# Substitutions in a minibinder against a CheX-like protein

The target is a chemotaxis phosphatase CheX-like domain-containing protein from Actinomycetota.

Target sequence: MTTNPTEDDLKVIAEQVWSSYLDLDGSSPLVPVPAEKHQADVTASVSVTGAWRGHVLVSCSDAASKNVAAALLGIEFDDVAEEDVADALGELANIIGGNVKSLLPEPSALSLPHVHVEGTQGRYPHVTEVCHLDGTWMDESVTVTVLESTTDLAGASA

Starting binder: SLEARITKALFEAVFPEVRSIRRQVKQLEKAGRLTDDDKRRIDRFLGSYKALLHLYQNGKATIPTLGEMSEYIAYMQRFLDAR

The predicted pose of the binder on its target:
């Protein structure tokens, strides 16, 4: 269990997270196939440090981000504000990140989450993609991505 | 571990209660029923919950800490019901 997580690991994690937090009645599960339109309008991320270093990213369309906020916070879709989206996506990244961390070498620690609108922040120099899951939820795009830091390149580039 | 399974179950019991509080807060905000002092009190509560979530995801949440959050939840439910 010291190897990197796989796409199949992400499928299991996503199924558990959705059933526990986002799809409580089971009527709208996350489907582990790419949406017709792949959109990453908003990204929430957490960093992992310690024996393993990298990032876990949750990206989705704008509409999916509002669906996450409505479902996770228990509020009406029409009542969702931008701050609710940031709060909910940060919480979701923390939850998914914790499940991913459980598969990673110990000791390791999660950072607090960061939420970015696409094109403002969230570029990750000096990383290699480990795996990702492209999913569809309520006809909207949701993606989970695991990035590993390339420590020696970061130090050399400075 | 057994402790990890117990804390997971306890956190899963906490989550829907915080979710209910968040819904109630949104409804009170829409109704204009929250003062600035009320909002500061709510922010402190949500900050404590976020700190607990961070501890939990790092494997550091304890049974007493989850019990303290349950008591804080009960207080917040009474506080919001009085608004």
């Amino acid at each position: 269990m010291t190897t990197n997580p796989t796409e199949d690991d992400l499928k299991v994690i996503a199924e558990q997270v959705w059933s526990s937090y986002l799809d409580l009645d089971g009527s709208s599960p996350l489907v582990p196939v790419p949406a017709e339109k792949h959109q990453a309008d908003v990204t929430a991320s957490v960093s992992v440090t310690g024996a393993w270093r990298g990032h876990v990213l949750v990206s989705c369309s704008d509409a999916a981000s509002k669906n996450v906020a409505a479902a996770l916070l228990g509020i009406e879709f029409d009542d969702v504000a931008e701050e609710d989206v940031a709060d909910a996506l940060g919480e979701l990244a923390n939850i998914i990140g914790g499940n991913v961390k459980s598969l990673l070498p110990e000791p390791s620690a999660l950072s607090l989450p960061h939420v970015h609108v696409e094109g403002t922040q969230g570029r990750y120099p000096h990383v290699t993609e480990v795996c990702h899951l492209d999913g569809t939820w309520m006809d909207e795009s949701v993606t989970v991505t695991v990035l590993e830091s390339t420590t020696d390149l970061a130090g050399a580039s400075a | 571990s057994l402790e990890a399974r117990i804390t997971k179950a306890l956190f899963e019991a906490v989550f829907p209660e915080v979710r209910s509080i968040r819904r109630q807060v949104k409804q009170l905000e829409k109704a204009g029923r929250l003062t600035d002092d009320d909002k500061r009190r709510i922010d402190r509560f949500l900050g404590s919950y976020k700190a607990l979530l961070h501890l939990y995801q790092n494997g550091k949440a304890t049974i007493p800490t989850l019990g303290e959050m349950s008591e804080y939840i009960a207080y917040m439910q009474r506080f919001l019901d009085a608004r």

All structures here, and all verdicts on whether binding rises, falls or holds, come from computation rather than measurement.

1. The first candidate, p.Arg22Lys in the binder's first helix, comes out behind in the prediction. Arg22 rests against target Leu73 and forms salt bridges with Asp87 and Glu91. Lysine keeps Leu73 and Glu91 but loses Asp87, and binder Lys30 no longer lies against target Asp79. Arginine's longer reach may seat this helix better, and the starting design remains the incumbent.

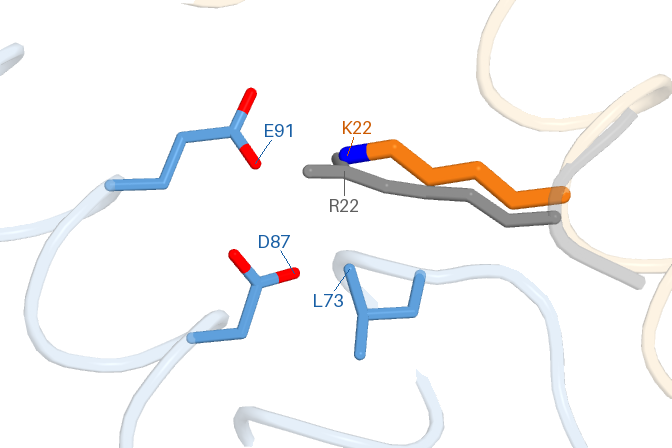
Binder p.Arg22Lys near target Leu73, Asp87 and Glu91, with the old side chain gray, the new one orange and target residues blue. Each close-up shows one of several predicted models, with close polar atoms joined by dashes; the text follows the consensus of the predictions, so the two can differ.

2. The substitution p.Pro64Ala, in the third helix, is predicted to improve binding. Neither residue touches the target consistently, and binder Lys26 even loses its packing with target Asp79, so the contacts do not explain the gain. Alanine generally suits helices better than proline and may steady the fold. This candidate becomes the incumbent.

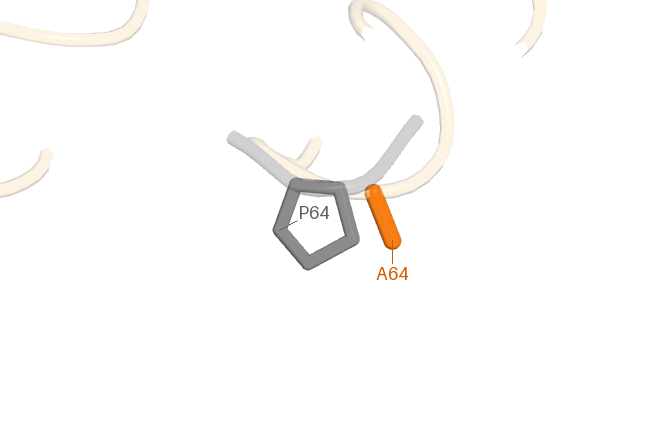
Binder p.Pro64Ala, with no target residue near enough to be drawn.

3. In the first helix, p.Phe15His is expected to hurt. Phenylalanine lies against both Tyr21 and Leu72 of the target, whereas histidine reaches only Tyr21. Although binder Leu53 gains contact with target Asn94, a smaller, more polar ring probably covers this hydrophobic patch less well. Phe15 stays.

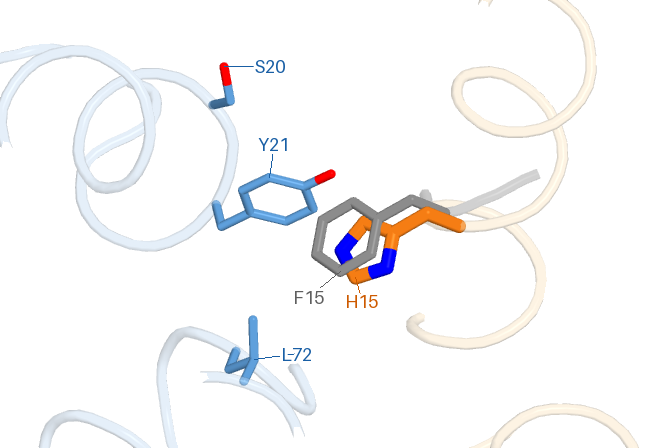
Binder p.Phe15His beside target Ser20, Tyr21 and Leu72.

4. With p.Leu53Ile, in the second helix, the design falls behind in the prediction. Isoleucine retains leucine's contact with target Glu91 and adds Asn94, but binder Gln57 loses touch with target Ile95. Branching closer to the backbone may disturb the neighbouring packing, so an added contact need not be a gain. Leu53 stays.

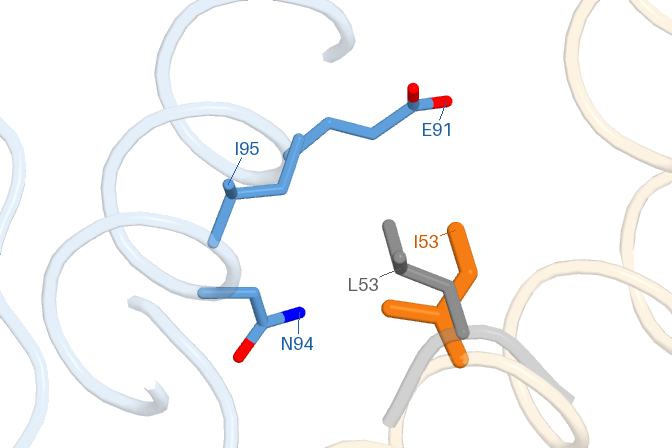
Binder p.Leu53Ile beside target Glu91, Asn94 and Ile95.

5. Together, p.Leu2Arg and p.Glu12Leu in the first helix are predicted to be advantageous. Position 2 has no lasting target contact before or after. Glu12 has none either, but Leu12 settles against target Tyr21, while binder Lys26 regains Asp79 and Leu53 picks up Asn94. Leucine against an aromatic ring is a plausible source of the gain, though neither substitution is tested alone. Both enter the incumbent.

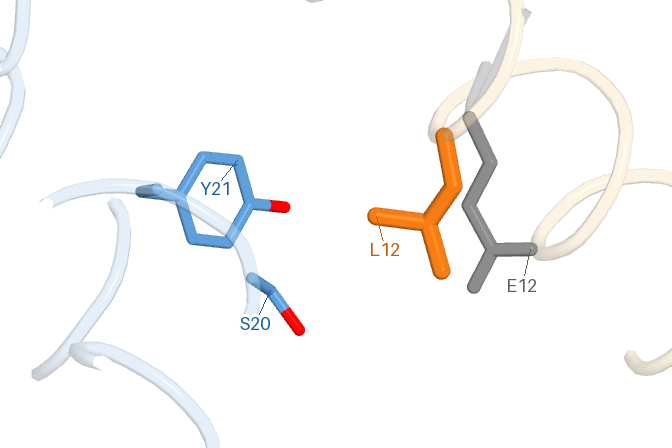
Binder p.Glu12Leu near target Ser20 and Tyr21.

6. The pair p.Leu12Asn and p.Arg23Met is expected to reduce affinity sharply. Asn12 gives up the contact with target Tyr21. Met23 touches Gly74 in a target loop, as arginine does, but carries no charge. Lost hydrophobic cover, lost charge near an acidic surface, or both could be responsible. The incumbent stands.

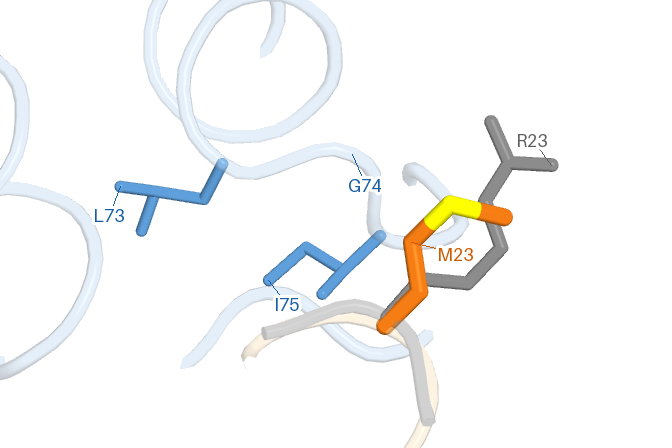
Binder p.Arg23Met beside target Leu73, Gly74 and Ile75.

7. Combining p.Lys26Gln and p.Lys50Leu is predicted to be severely damaging. Gln26 preserves the contact with target Ile75 and the hydrogen bond to the Asp79 backbone, but loses the packing against Asp79 and the salt bridge to Asp84. In the second helix, Leu50 only grazes Glu91, where lysine pairs with Asp87. Removing positive charge opposite these acidic residues is the likely cost, although the share of each position is unknown. Both lysines stay.

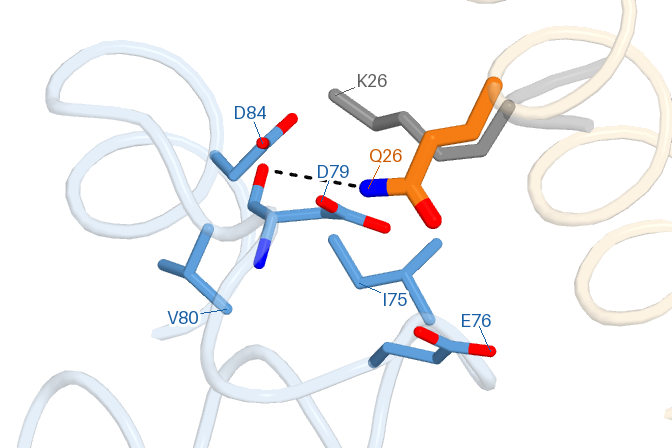
Binder p.Lys26Gln among target Ile75, Glu76, Asp79, Val80 and Asp84.

8. The substitution p.Arg19Lys is predicted to impair binding. Arg19, in the first helix, spreads across target Leu24, Leu72, Leu73 and Gly74 and hydrogen-bonds to the Ala71 backbone. Lysine holds that bond but lets go of Leu24 and Leu72. Since the charge is unchanged, arginine's length and broad, flat tip appear to matter, and it is retained.

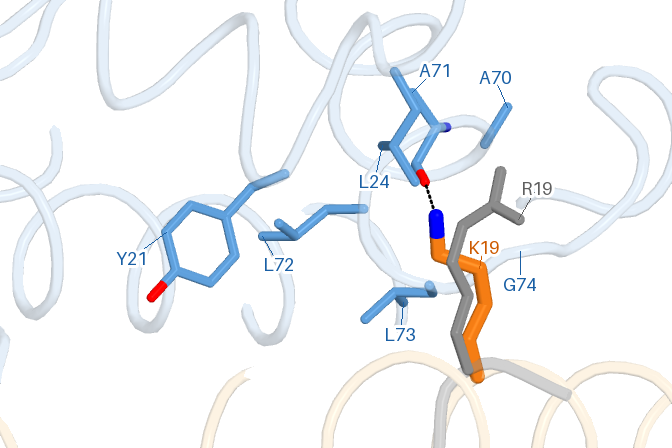
Binder p.Arg19Lys near target Leu24 and the stretch from Ala70 to Gly74.

9. In the second helix, p.Gln57Ser comes out ahead in the prediction. Glutamine leans on target Asn94, Ile95 and Gly98, while serine touches only Asn94 and hydrogen-bonds to its backbone. New hydrogen bonds also join binder His54 to Asn94 and the backbone of binder Asn58 to target Lys101. The smaller side chain may let the helix sit closer. Ser57 joins the incumbent.

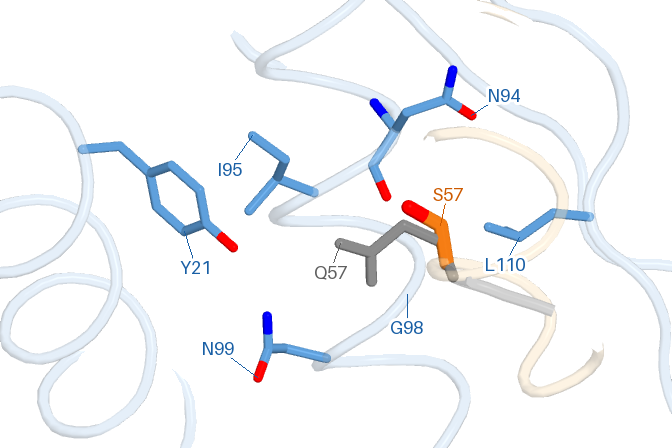
Binder p.Gln57Ser with nearby target residues including Asn94, Ile95 and Gly98.

10. Nearby, p.His54Leu is predicted to be tolerated. Histidine hydrogen-bonds to target Asn94 and the Leu110 backbone, and lies along Leu110, Ser111 and Leu112. Leucine contacts only Leu110 and Leu112, and binder Ser57 loses its packing with Asn94. Hydrophobic contact may offset the missing hydrogen bonds. With no clear gain, His54 stays.

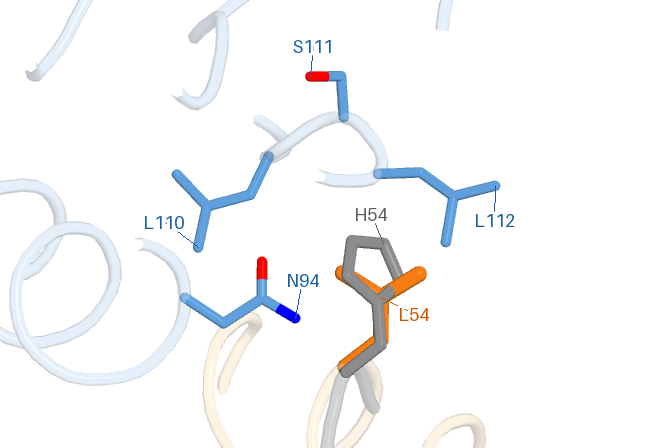
Binder p.His54Leu beside target Asn94, Leu110, Ser111 and Leu112.

11. A candidate carrying p.Arg19His and p.His54Ala comes out far behind in the prediction. His19 keeps the bond to the target's Ala71 backbone but otherwise reaches only Leu72, and Ala54 makes no lasting contact. Binder Arg23 also loses a salt bridge to target Glu76, and Lys26 separates from Asp79. Shortening side chains on both helices probably loosens the interface, though the two effects cannot be separated. Neither substitution is kept.

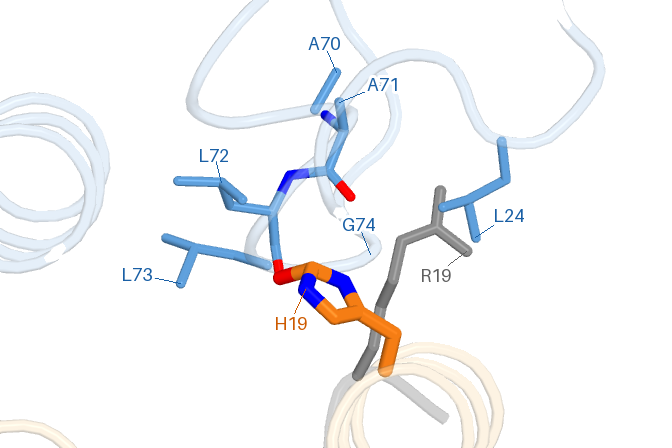
Binder p.Arg19His near target Leu24, Ala71, Leu72, Leu73 and Gly74.

12. Predicted binding is essentially unchanged by p.Asn58Ala, in the second helix. Alanine lacks asparagine's hydrogen bond to the backbone of target Leu110, but still touches that residue. The bond to target Lys101 survives because it comes from the binder's backbone. The asparagine side chain therefore seems to add little, and the incumbent is unchanged.

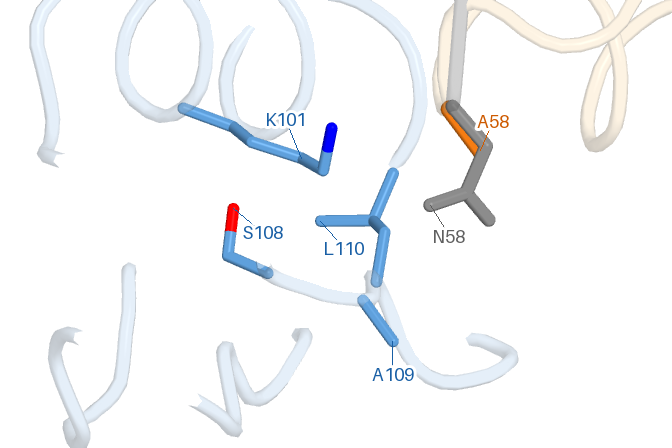
Binder p.Asn58Ala near target Lys101, Ser108, Ala109 and Leu110.

13. Tried on the present incumbent, p.Arg22Lys is again expected to hurt. Both side chains touch target Leu73, and this time lysine pairs with Asp87 and Glu91 while arginine pairs only with Glu91. However, binder Arg23 loses its bonds to the Gly74 backbone and Glu76, and Lys30 again loses packing with Asp79. Both comparisons suggest that arginine's value lies in supporting contacts further along the helix. Arg22 stays.

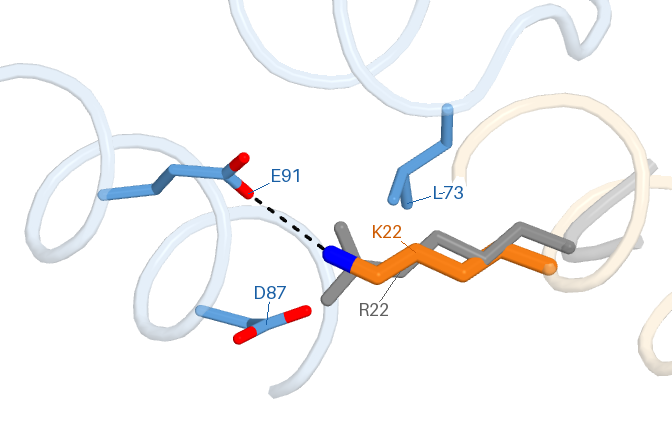
Binder p.Arg22Lys beside target Leu73, Asp87 and Glu91.

14. Paired, p.Lys50Arg and p.His54Phe finish about level with the incumbent in the prediction. Arg50 preserves the salt bridge to target Asp87, adds one to Glu91 and shifts its packing there. Phe54 covers Leu110, Ser111 and Leu112 without histidine's hydrogen bonds. Each may be neutral, or a gain may cancel a loss. Neither is carried forward.

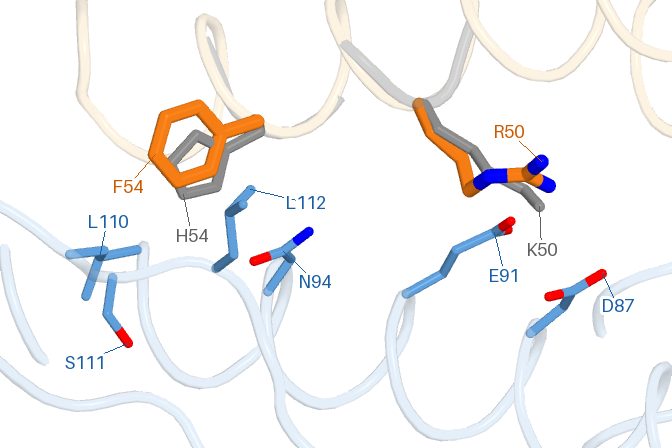
Binder p.Lys50Arg and p.His54Phe near target Asp87, Glu91, Asn94 and Leu110 to Leu112.

15. The combination of p.Lys50Asn and p.Asn58Glu is expected to reduce affinity. Asn50 abandons target Asp87 and merely brushes Glu91, and binder Lys26 loses packing with Asp79. Glu58 reproduces asparagine's contacts with Lys101 and Leu110. The lost salt bridge is the more visible suspect, but extra negative charge facing an acidic target could also contribute. The incumbent holds.

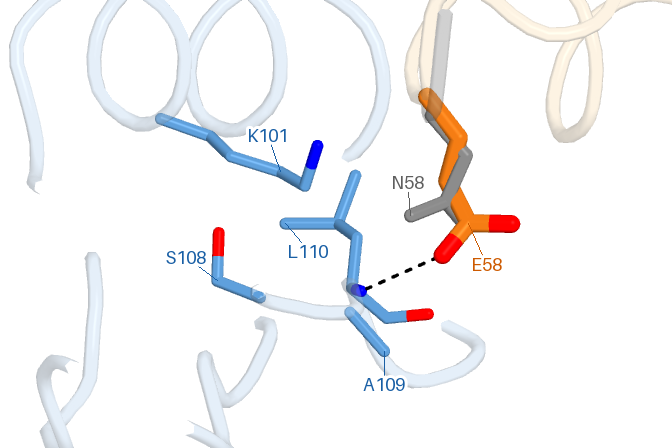
Binder p.Asn58Glu near target Lys101, Ser108, Ala109 and Leu110.

16. In the second helix, p.Tyr49Met is predicted to impair binding greatly. Tyr49 hydrogen-bonds to target Glu91 in the starting design but only skims it in the incumbent, and methionine makes no persistent contact. So small a difference does not explain so large a drop. The ring may instead brace the binder's own helices. Tyr49 stays.

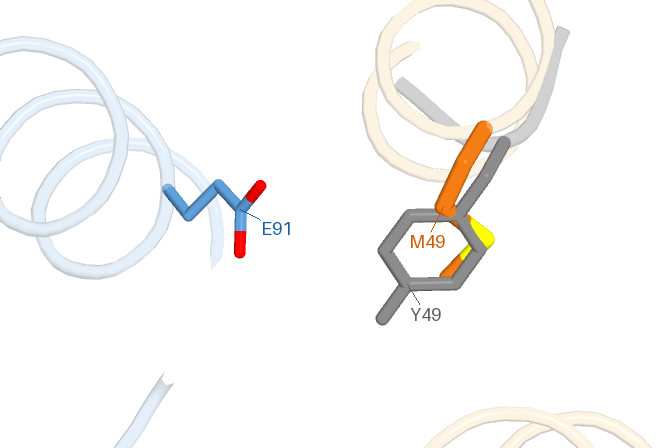
Binder p.Tyr49Met near target Glu91.

The best design overall is candidate 9, carrying p.Leu2Arg, p.Glu12Leu, p.Gln57Ser and p.Pro64Ala. It comes out far ahead of the start in the prediction, with a confidently modelled interface.

Final binder: SREARITKALFLAVFPEVRSIRRQVKQLEKAGRLTDDDKRRIDRFLGSYKALLHLYSNGKATIATLGEMSEYIAYMQRFLDAR

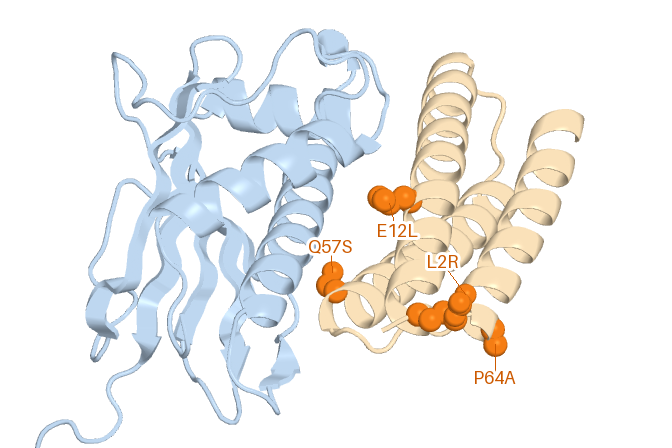
The final complex, with the target pale blue, the binder pale orange and the side chains that differ from the start as orange spheres.

Against this target, the predictions favor hydrophobic cover over Tyr21 and Leu72, supplied by binder Phe11, Leu12 and Phe15. They favor arginine specifically at binder positions 19 and 22, beside the target's Ala71 to Gly74 stretch and Glu91. Positive charge at binder 23, 26, 30 and 50 complements target Glu76, Asp79, Asp84 and Asp87, although these positions are not tested singly.

Along the second helix, the predictions favor Tyr49, Leu53 and a small serine at 57 opposite target Asn94. Position 54 accepts histidine or leucine against target Leu110 and Leu112, and position 58 accepts alanine. Away from the interface, alanine is preferred to proline at 64. The changes to avoid are swapping Arg19 or Arg22 for lysine, making the hydrophobic patch polar, removing positive charge opposite the acidic residues, and assuming that a residue with little target contact, such as Tyr49, is free to change.